# Minibinder swaps against bacterial NADH-quinone oxidoreductase subunit C

Target, NADH-quinone oxidoreductase subunit C: MEPSEIFARLEKQFAAKVSDFKGDVQEPYFSVDAEAILEICRFLRDDAELKFEVLSDQTAVDWPKEEKIQVVYHLYSYAHRHQIVLKVDLPRDNPTIATAEGIWKVANWFEREIFDLFGVIFEGHSDLRRIMLPEDWVGYPLRKDYVEQEEYDGISTQRAPLVDKLMR

Starting minibinder: HKSKEDKKEEKKEELKKDLKQVMEEYKEVEQYFKVFLEMQKESKKKNSSKPEKQKIKRAIIYAIFRLDIYIEQMETLIDLLS

Backbone model:
Amino acid sequence: MEPSEIFARLEKQFAAKVSDFKGDVQEPYFSVDAEAILEICRFLRDDAELKFEVLSDQTAVDWPKEEKIQVVYHLYSYAHRHQIVLKVDLPRDNPTIATAEGIWKVANWFEREIFDLFGVIFEGHSDLRRIMLPEDWVGYPLRKDYVEQEEYDGISTQRAPLVDKLMR
Amino acid sequence: HKSKEDKKEEKKEELKKDLKQVMEEYKEVEQYFKVFLEMQKESKKKNSSKPEKQKIKRAIIYAIFRLDIYIEQMETLIDLLS
């Protein structure tokens, strides 16, 4: 299914809760209202024509001038060999959204990282207070350098050996 | 003009290739995880600095994270093949 067809199917089911489809990019995406994230993700996973079994990545982007933090979901279907990206805008001063760990178990890990790095609260998360990384984890200054250099390649601009990449 | 049976067999072969690829990626990260465990043992013997010990601990945690991602992908592929 083409990305525009995926969006059209979501728009038919959820109306204005999905918006701003952008297909003329390497990774086509659309916007999702934060309050609708769980019902939309369940539909994306369970619908026979969509079957998004895999959350391949979940990240966040800080937009200080726009006063928002954006949570980004990269979805893949092995059954249909198609992909789509979801973007959710949260208010920067109180970024809160429901956890997706009940839909894709790996969201548990991604959401711990997002909480640790951006302070997004994932409501219903089973272990948000016990971070994979300790509280004195080397902080955001190292991350800001990566984000500034290459937003999507922040880890991929690591030309160092694989050991150094994994140690970051 | 391919039959319905031929199309099913082609999809099954693609999924088998996907599974093999994910298994190879898992094996690669598993090897680095073992290296990081040895580095952790060495850092304790040498009484390495706190930043060095923390980098090794972080690498171990991210390796476990990557392994869990690959396990979920393999489970999905196995279900699709069954």

All structures and outcomes here were predicted by computation, with nothing measured in a lab.

## 1. Phenylalanine in place of Leu80

Leu80, on the binder's second helix, rested against the target's Tyr78 and Ala79. What phenylalanine did, basically, was reduce predicted binding, so the starting sequence remained the working design. The mutant could not be placed reliably on the target, leaving no contacts to interpret, though the ring may have been too bulky.

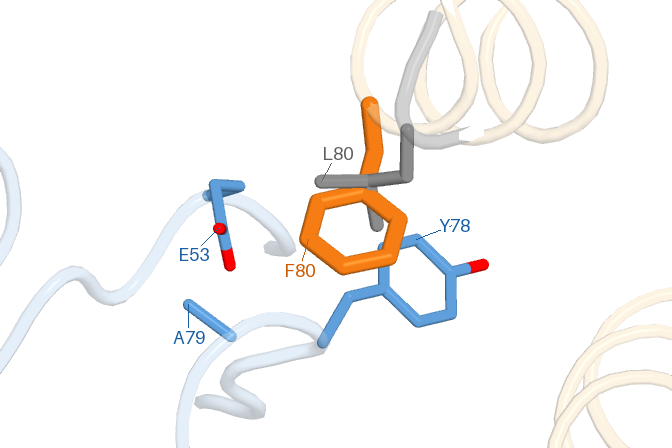
Phenylalanine (orange) in place of binder Leu80 (gray), with target Glu53, Tyr78 and Ala79 in blue. Only one of the repeated predictions is pictured each time, with dashes for its possible hydrogen bonds; the text counts only contacts that most of the models share.

## 2. Leucine in place of Glu14, methionine in place of Phe65

Glu14, on the binder's first helix, formed a salt bridge with target Arg81, while Phe65, on the second, lay against target Trp109 and Phe110. Binding-wise, the double mutant was predicted to be improved, and it became the working design.

Leu14 still touched Arg81, without the charge pairing, and Met65 touched only Trp109. Leucine may suit the hydrocarbon stem of arginine, and flexible methionine may settle more easily against tryptophan, but neither swap was tested alone.

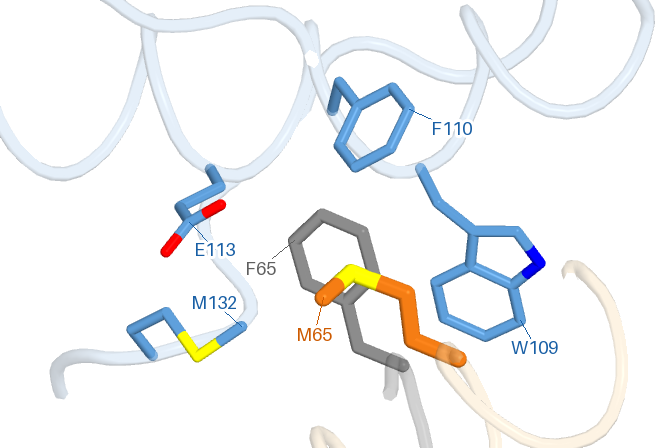
Methionine in place of binder Phe65, with target Trp109, Phe110, Glu113 and Met132.

## 3. Aspartate in place of Ala63

Ala63, on the binder's second helix, only grazed target Met167. Aspartate here lowered predicted affinity sharply and was dropped. No dependable binding position emerged. One possible reason is the cost of stripping water from a charged group beside a nonpolar side chain.

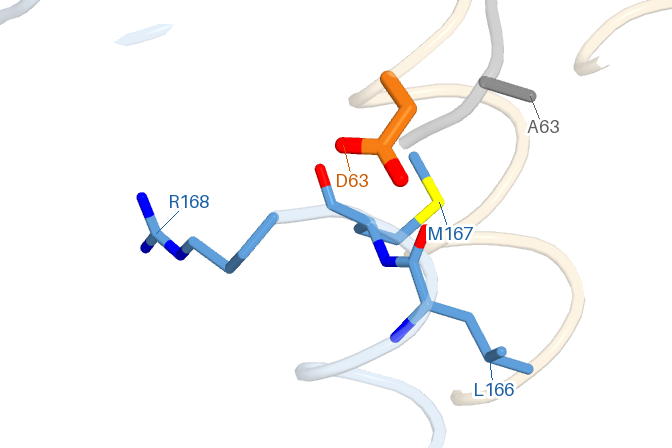
Aspartate in place of binder Ala63, overlaid on the earlier pose, with target Leu166, Met167 and Arg168.

## 4. Proline in place of Leu77

Leu77, also on the binder's second helix, sat against target Tyr78. Computationally, the proline mutant bound far less favorably than the working design, and its placement was uncertain. Proline lacks the backbone hydrogen that helical bonding needs, so it probably distorted the helix as well as removing the leucine contact.

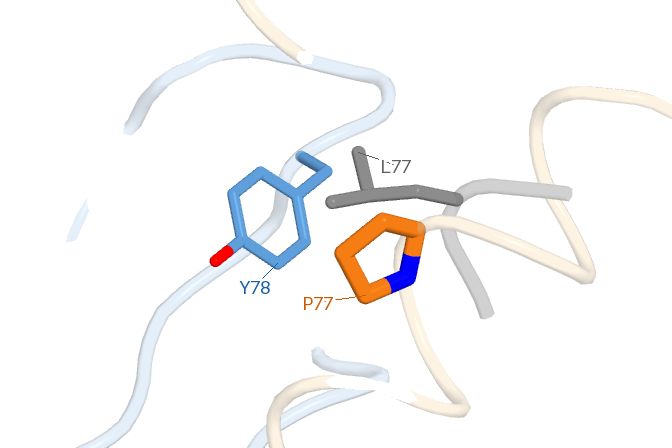
Proline in place of binder Leu77, overlaid on the earlier pose, with target Tyr78.

## 5. Phenylalanine in place of Leu14, glutamate in place of Gln54

Binder Leu14 contacted target Arg81, and Gln54, on the second helix, brushed target Met132 and Pro134. Together, the swaps reduced predicted binding, and neither was kept. Phe14 still met Arg81, while Glu54 retained only a faint contact with Pro134. These small differences did not explain the loss or show which swap caused it.

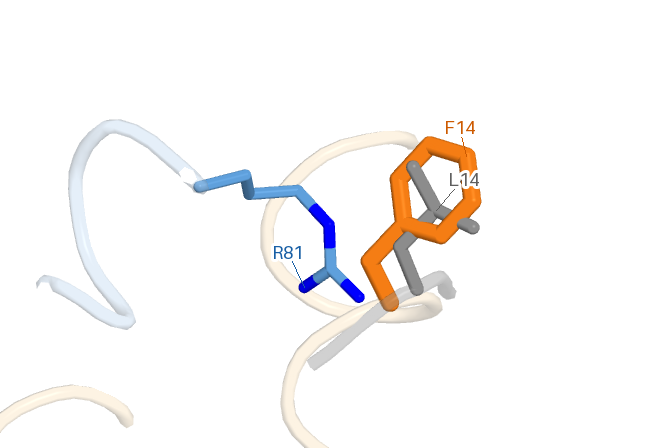
Phenylalanine in place of binder Leu14, with target Arg81.

## 6. Histidine in place of Glu72

Glu72, on the binder's second helix, hydrogen-bonded to the backbone of target Lys105 and Val106 and leaned on Val106. Binding-wise, the histidine mutant was about unchanged in the prediction, and Glu72 stayed. His72 lay against both target residues without the hydrogen bonds, suggesting that ring packing could roughly make up for them.

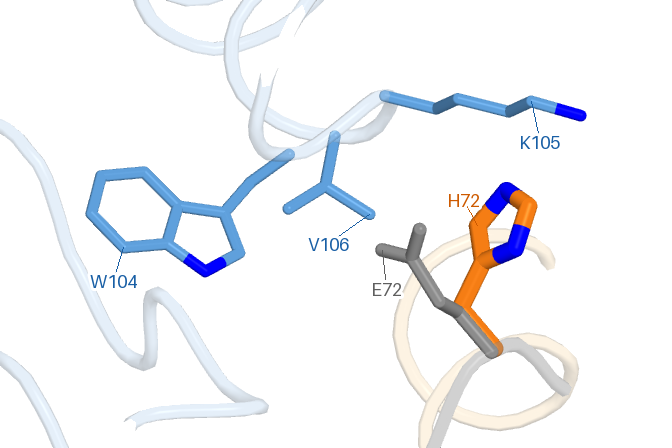
Histidine in place of binder Glu72, with target Trp104, Lys105 and Val106.

## 7. Tyrosine in place of Met65

Binder Met65 rested on target Trp109. Here is what tyrosine did: it lowered modelled affinity, so methionine was retained.

Tyr65 reached target Trp109 and Phe110 and hydrogen-bonded to Glu113, and binder Tyr62 gained contact with target Leu166. However, binder Lys50 lost its contact and salt bridge with target Asp153. Accommodating the rigid ring may have cost more elsewhere than it gained locally.

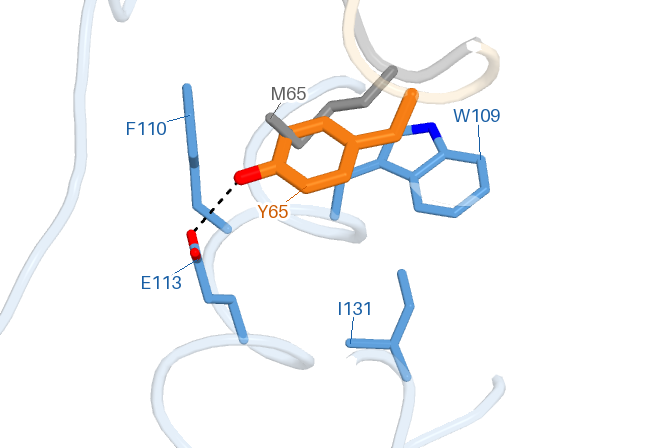
Tyrosine in place of binder Met65, with target Trp109, Phe110, Glu113 and Ile131.

## 8. Histidine in place of Gln73

Gln73, on the binder's second helix, touched target Val54 and Tyr78 and hydrogen-bonded to the latter. Computationally, the histidine mutant bound more favorably than the working design and replaced it. His73 kept the Val54 contact and the hydrogen bond, though it no longer packed against Tyr78. With no new contact to explain the gain, one guess is that the stiffer side chain held that bond more steadily.

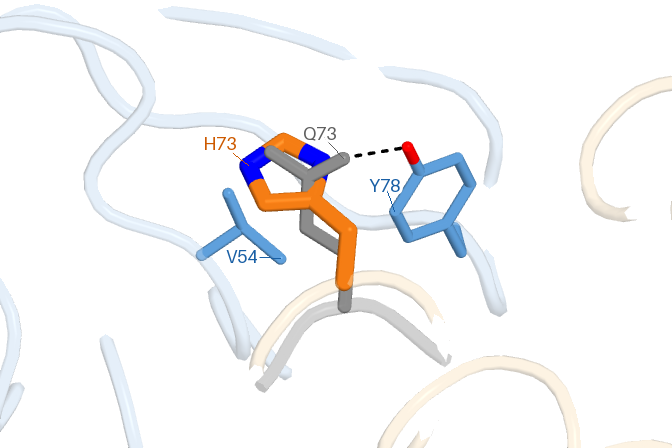
Histidine in place of binder Gln73, with target Val54 and Tyr78.

## 9. Leucine in place of Lys11

Lys11, on the binder's first helix, made only glancing contact with target Ala79. What leucine did was cut predicted binding severely, and lysine stayed. The mutant had no reliable pose. Such a light contact could not account for the drop, though lysine's charge may have mattered.

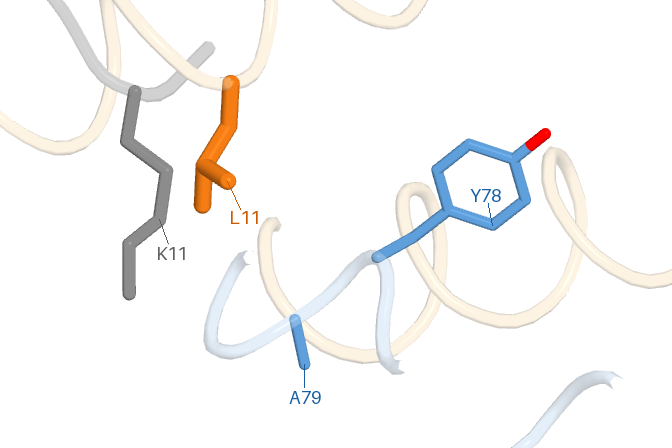
Leucine in place of binder Lys11, overlaid on the earlier pose, with target Tyr78 and Ala79.

## 10. Tryptophan in place of Leu15, tyrosine in place of Ile61

Leu15, on the binder's first helix, lay against target Tyr78, and Ile61, on the second, against target Ile131. Binding-wise, this mutant was predicted to be heavily impaired, and both swaps were discarded.

Trp15 had no lasting target contact, while Tyr61 touched target Trp109 and Ile131. The binder shifted, bringing its Thr76 against Tyr78. The larger rings may have displaced it, but their effects could not be separated.

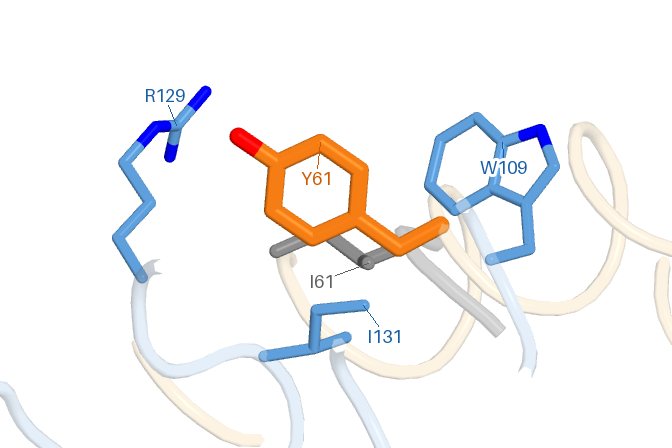
Tyrosine in place of binder Ile61, with target Trp109, Arg129 and Ile131.

## 11. Glutamate in place of Lys55

Lys55, on the binder's second helix, had no consistent partner on the target. Glutamate here lowered predicted affinity greatly and was not carried forward.

Glu55 met target Pro161 in an altered pose. The binder gained a backbone hydrogen bond between its Leu14 and target Arg81, and its Gln21 reached target Tyr76 and Tyr78, but its Leu15 left Tyr78. Reversing the charge may have steered the binder into a poorer arrangement.

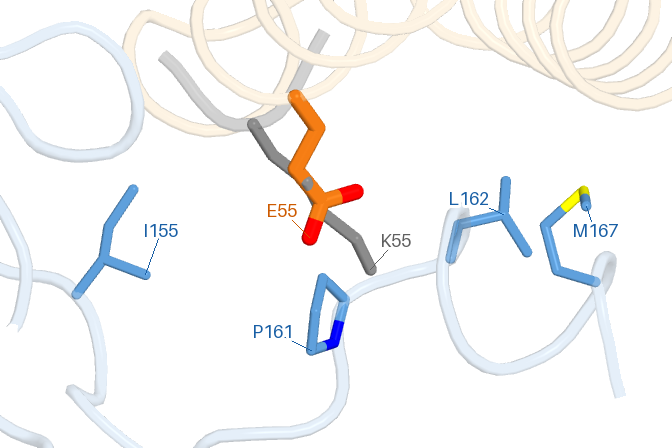
Glutamate in place of binder Lys55, with target Ile155, Pro161, Leu162 and Met167.

## 12. Leucine in place of Gln54

Binder Gln54 just skimmed target Pro134. Computationally, the leucine mutant bound comparably to the working design, which kept its glutamine. Leu54 settled against Pro134, and binder Lys11 against target Ala79. The added packing was perhaps too peripheral to matter.

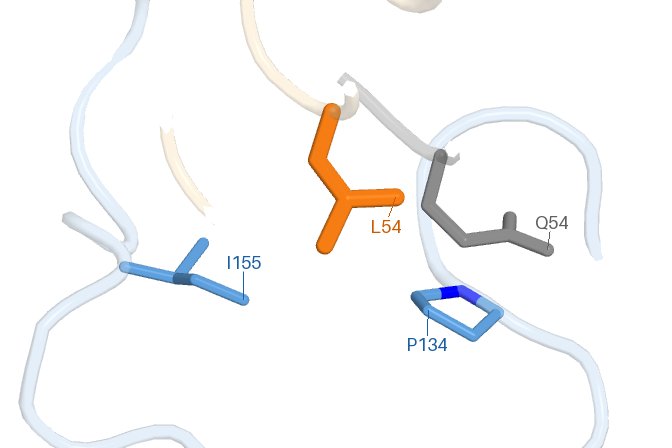
Leucine in place of binder Gln54, with target Pro134 and Ile155.

## 13. Methionine in place of Leu15

Binder Leu15 sat against target Tyr78. What methionine did, basically, was reduce predicted binding by a wide margin, so leucine remained.

Met15 held no stable target contact and the binder moved, its Gln21 and Thr76 meeting Tyr78 and its Tyr62 hydrogen-bonding to target Glu113. Tryptophan had also lost Tyr78 from this position, suggesting that leucine's shape mattered beyond its being nonpolar.

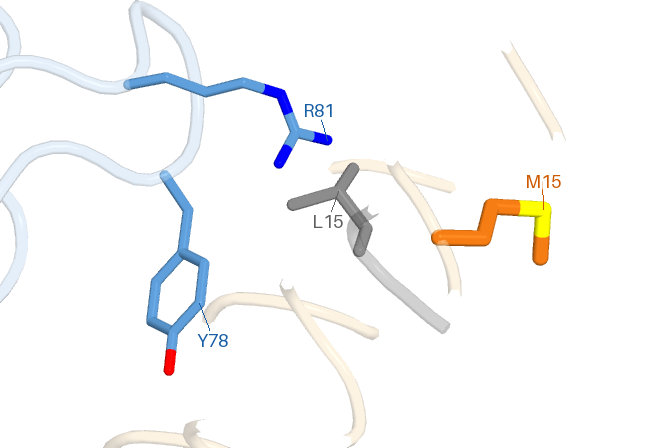
Methionine in place of binder Leu15, with target Tyr78 and Arg81.

## 14. Tyrosine in place of Phe36, methionine in place of Leu77

Phe36, on the binder's first helix, grazed target Met167, and binder Leu77 contacted target Tyr78. In modelled binding, this mutant was greatly impaired, and it was set aside. The pose changed, with Met77 still on Tyr78 and Tyr36 lacking a persistent partner. Either the added hydroxyl or the loss of leucine's branching could have unsettled the fit.

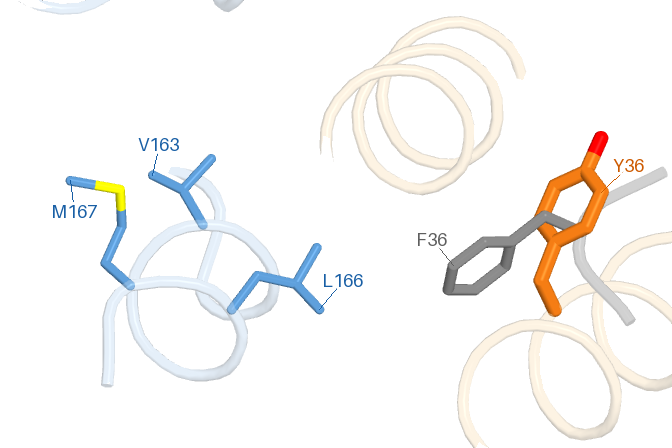
Tyrosine in place of binder Phe36, with target Val163, Leu166 and Met167.

## 15. Valine in place of Thr76

Thr76, on the binder's second helix, rested against target Glu53. Here is what valine did: it raised predicted affinity, and it joined the working design. Val76 kept Glu53 and also reached target Val54. Valine has nearly threonine's shape, with a methyl for the hydroxyl, which probably suited that nonpolar neighbor better.

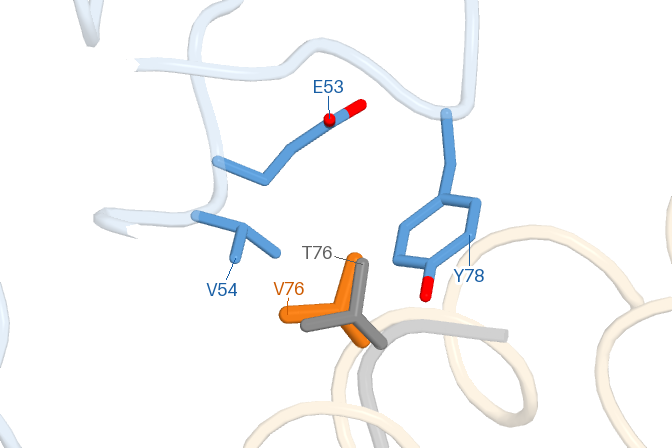
Valine in place of binder Thr76, with target Glu53, Val54 and Tyr78.

## 16. Leucine in place of Lys11, alongside Val76

Binder Lys11 still only brushed target Ala79. Computationally, the leucine mutant bound far less favorably than the working design and was dropped. As in mutant 9, it could not be placed with confidence. The contacts again gave no explanation, but the repeat suggested that lysine contributed more than its light touch implied.

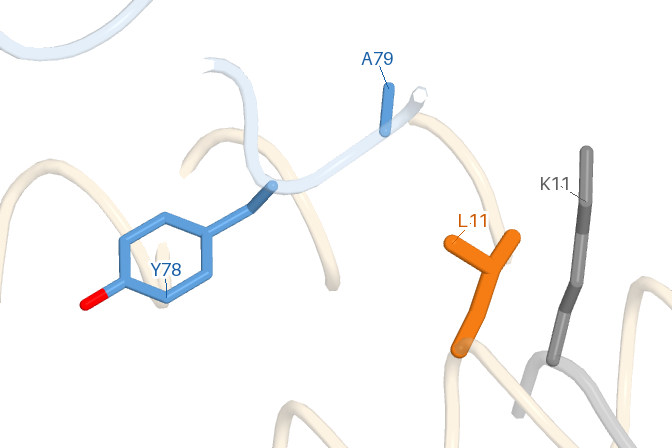
Leucine in place of binder Lys11, overlaid on the earlier pose, with target Tyr78 and Ala79.

## The resulting design and what the target favored

The best design was mutant 15, carrying Leu14, Met65, His73 and Val76. Its predicted binding was far better than the starting binder's, and its interface was modelled with confidence.

Final sequence: HKSKEDKKEEKKELLKKDLKQVMEEYKEVEQYFKVFLEMQKESKKKNSSKPEKQKIKRAIIYAIMRLDIYIEHMEVLIDLLS

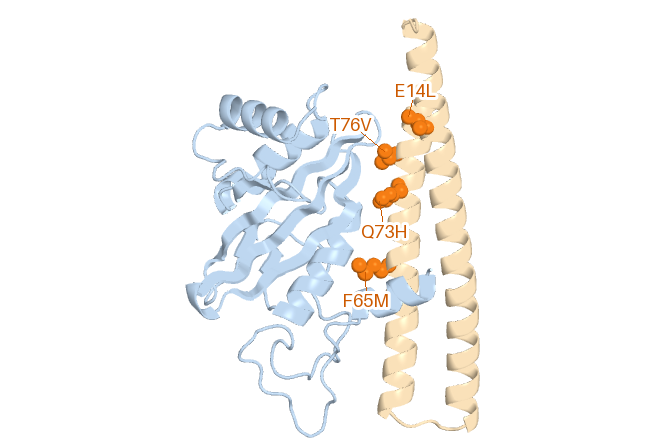
The whole final complex, with the target pale blue, the binder pale orange and side chains that differ from the start as orange spheres.

The predictions favored a binder covering two main patches. At the first, binder Leu15, Leu77 and Leu80 gathered around target Tyr78, while binder Asp18 formed a salt bridge with target Arg81 and Leu14 lay against it. This patch favored a hydrogen-bonding histidine at binder position 73 and a small nonpolar valine at 76, both touching target Val54.

At the second, the binder's nonpolar Ile61, Ile64, Met65 and Ile69 covered target Val106, Trp109, Phe110 and Ile131. Binder Tyr62, Asp68 and Glu72 added hydrogen bonds to target Glu113, Trp109 and the Val106 backbone, respectively. Beyond these patches, the binder's aromatic Tyr32 and Phe36 met target Leu166. Several of these positions were never varied, so their roles were inferred from contacts alone.

Histidine at binder position 72 and leucine at 54 were tolerated. The predictions favored keeping Lys11, Lys55 and Ala63 despite their scant contacts, and avoiding tyrosine at 65. Around target Tyr78, they favored leaving the leucines intact and avoiding methionine at 15, proline at 77 and phenylalanine at 80.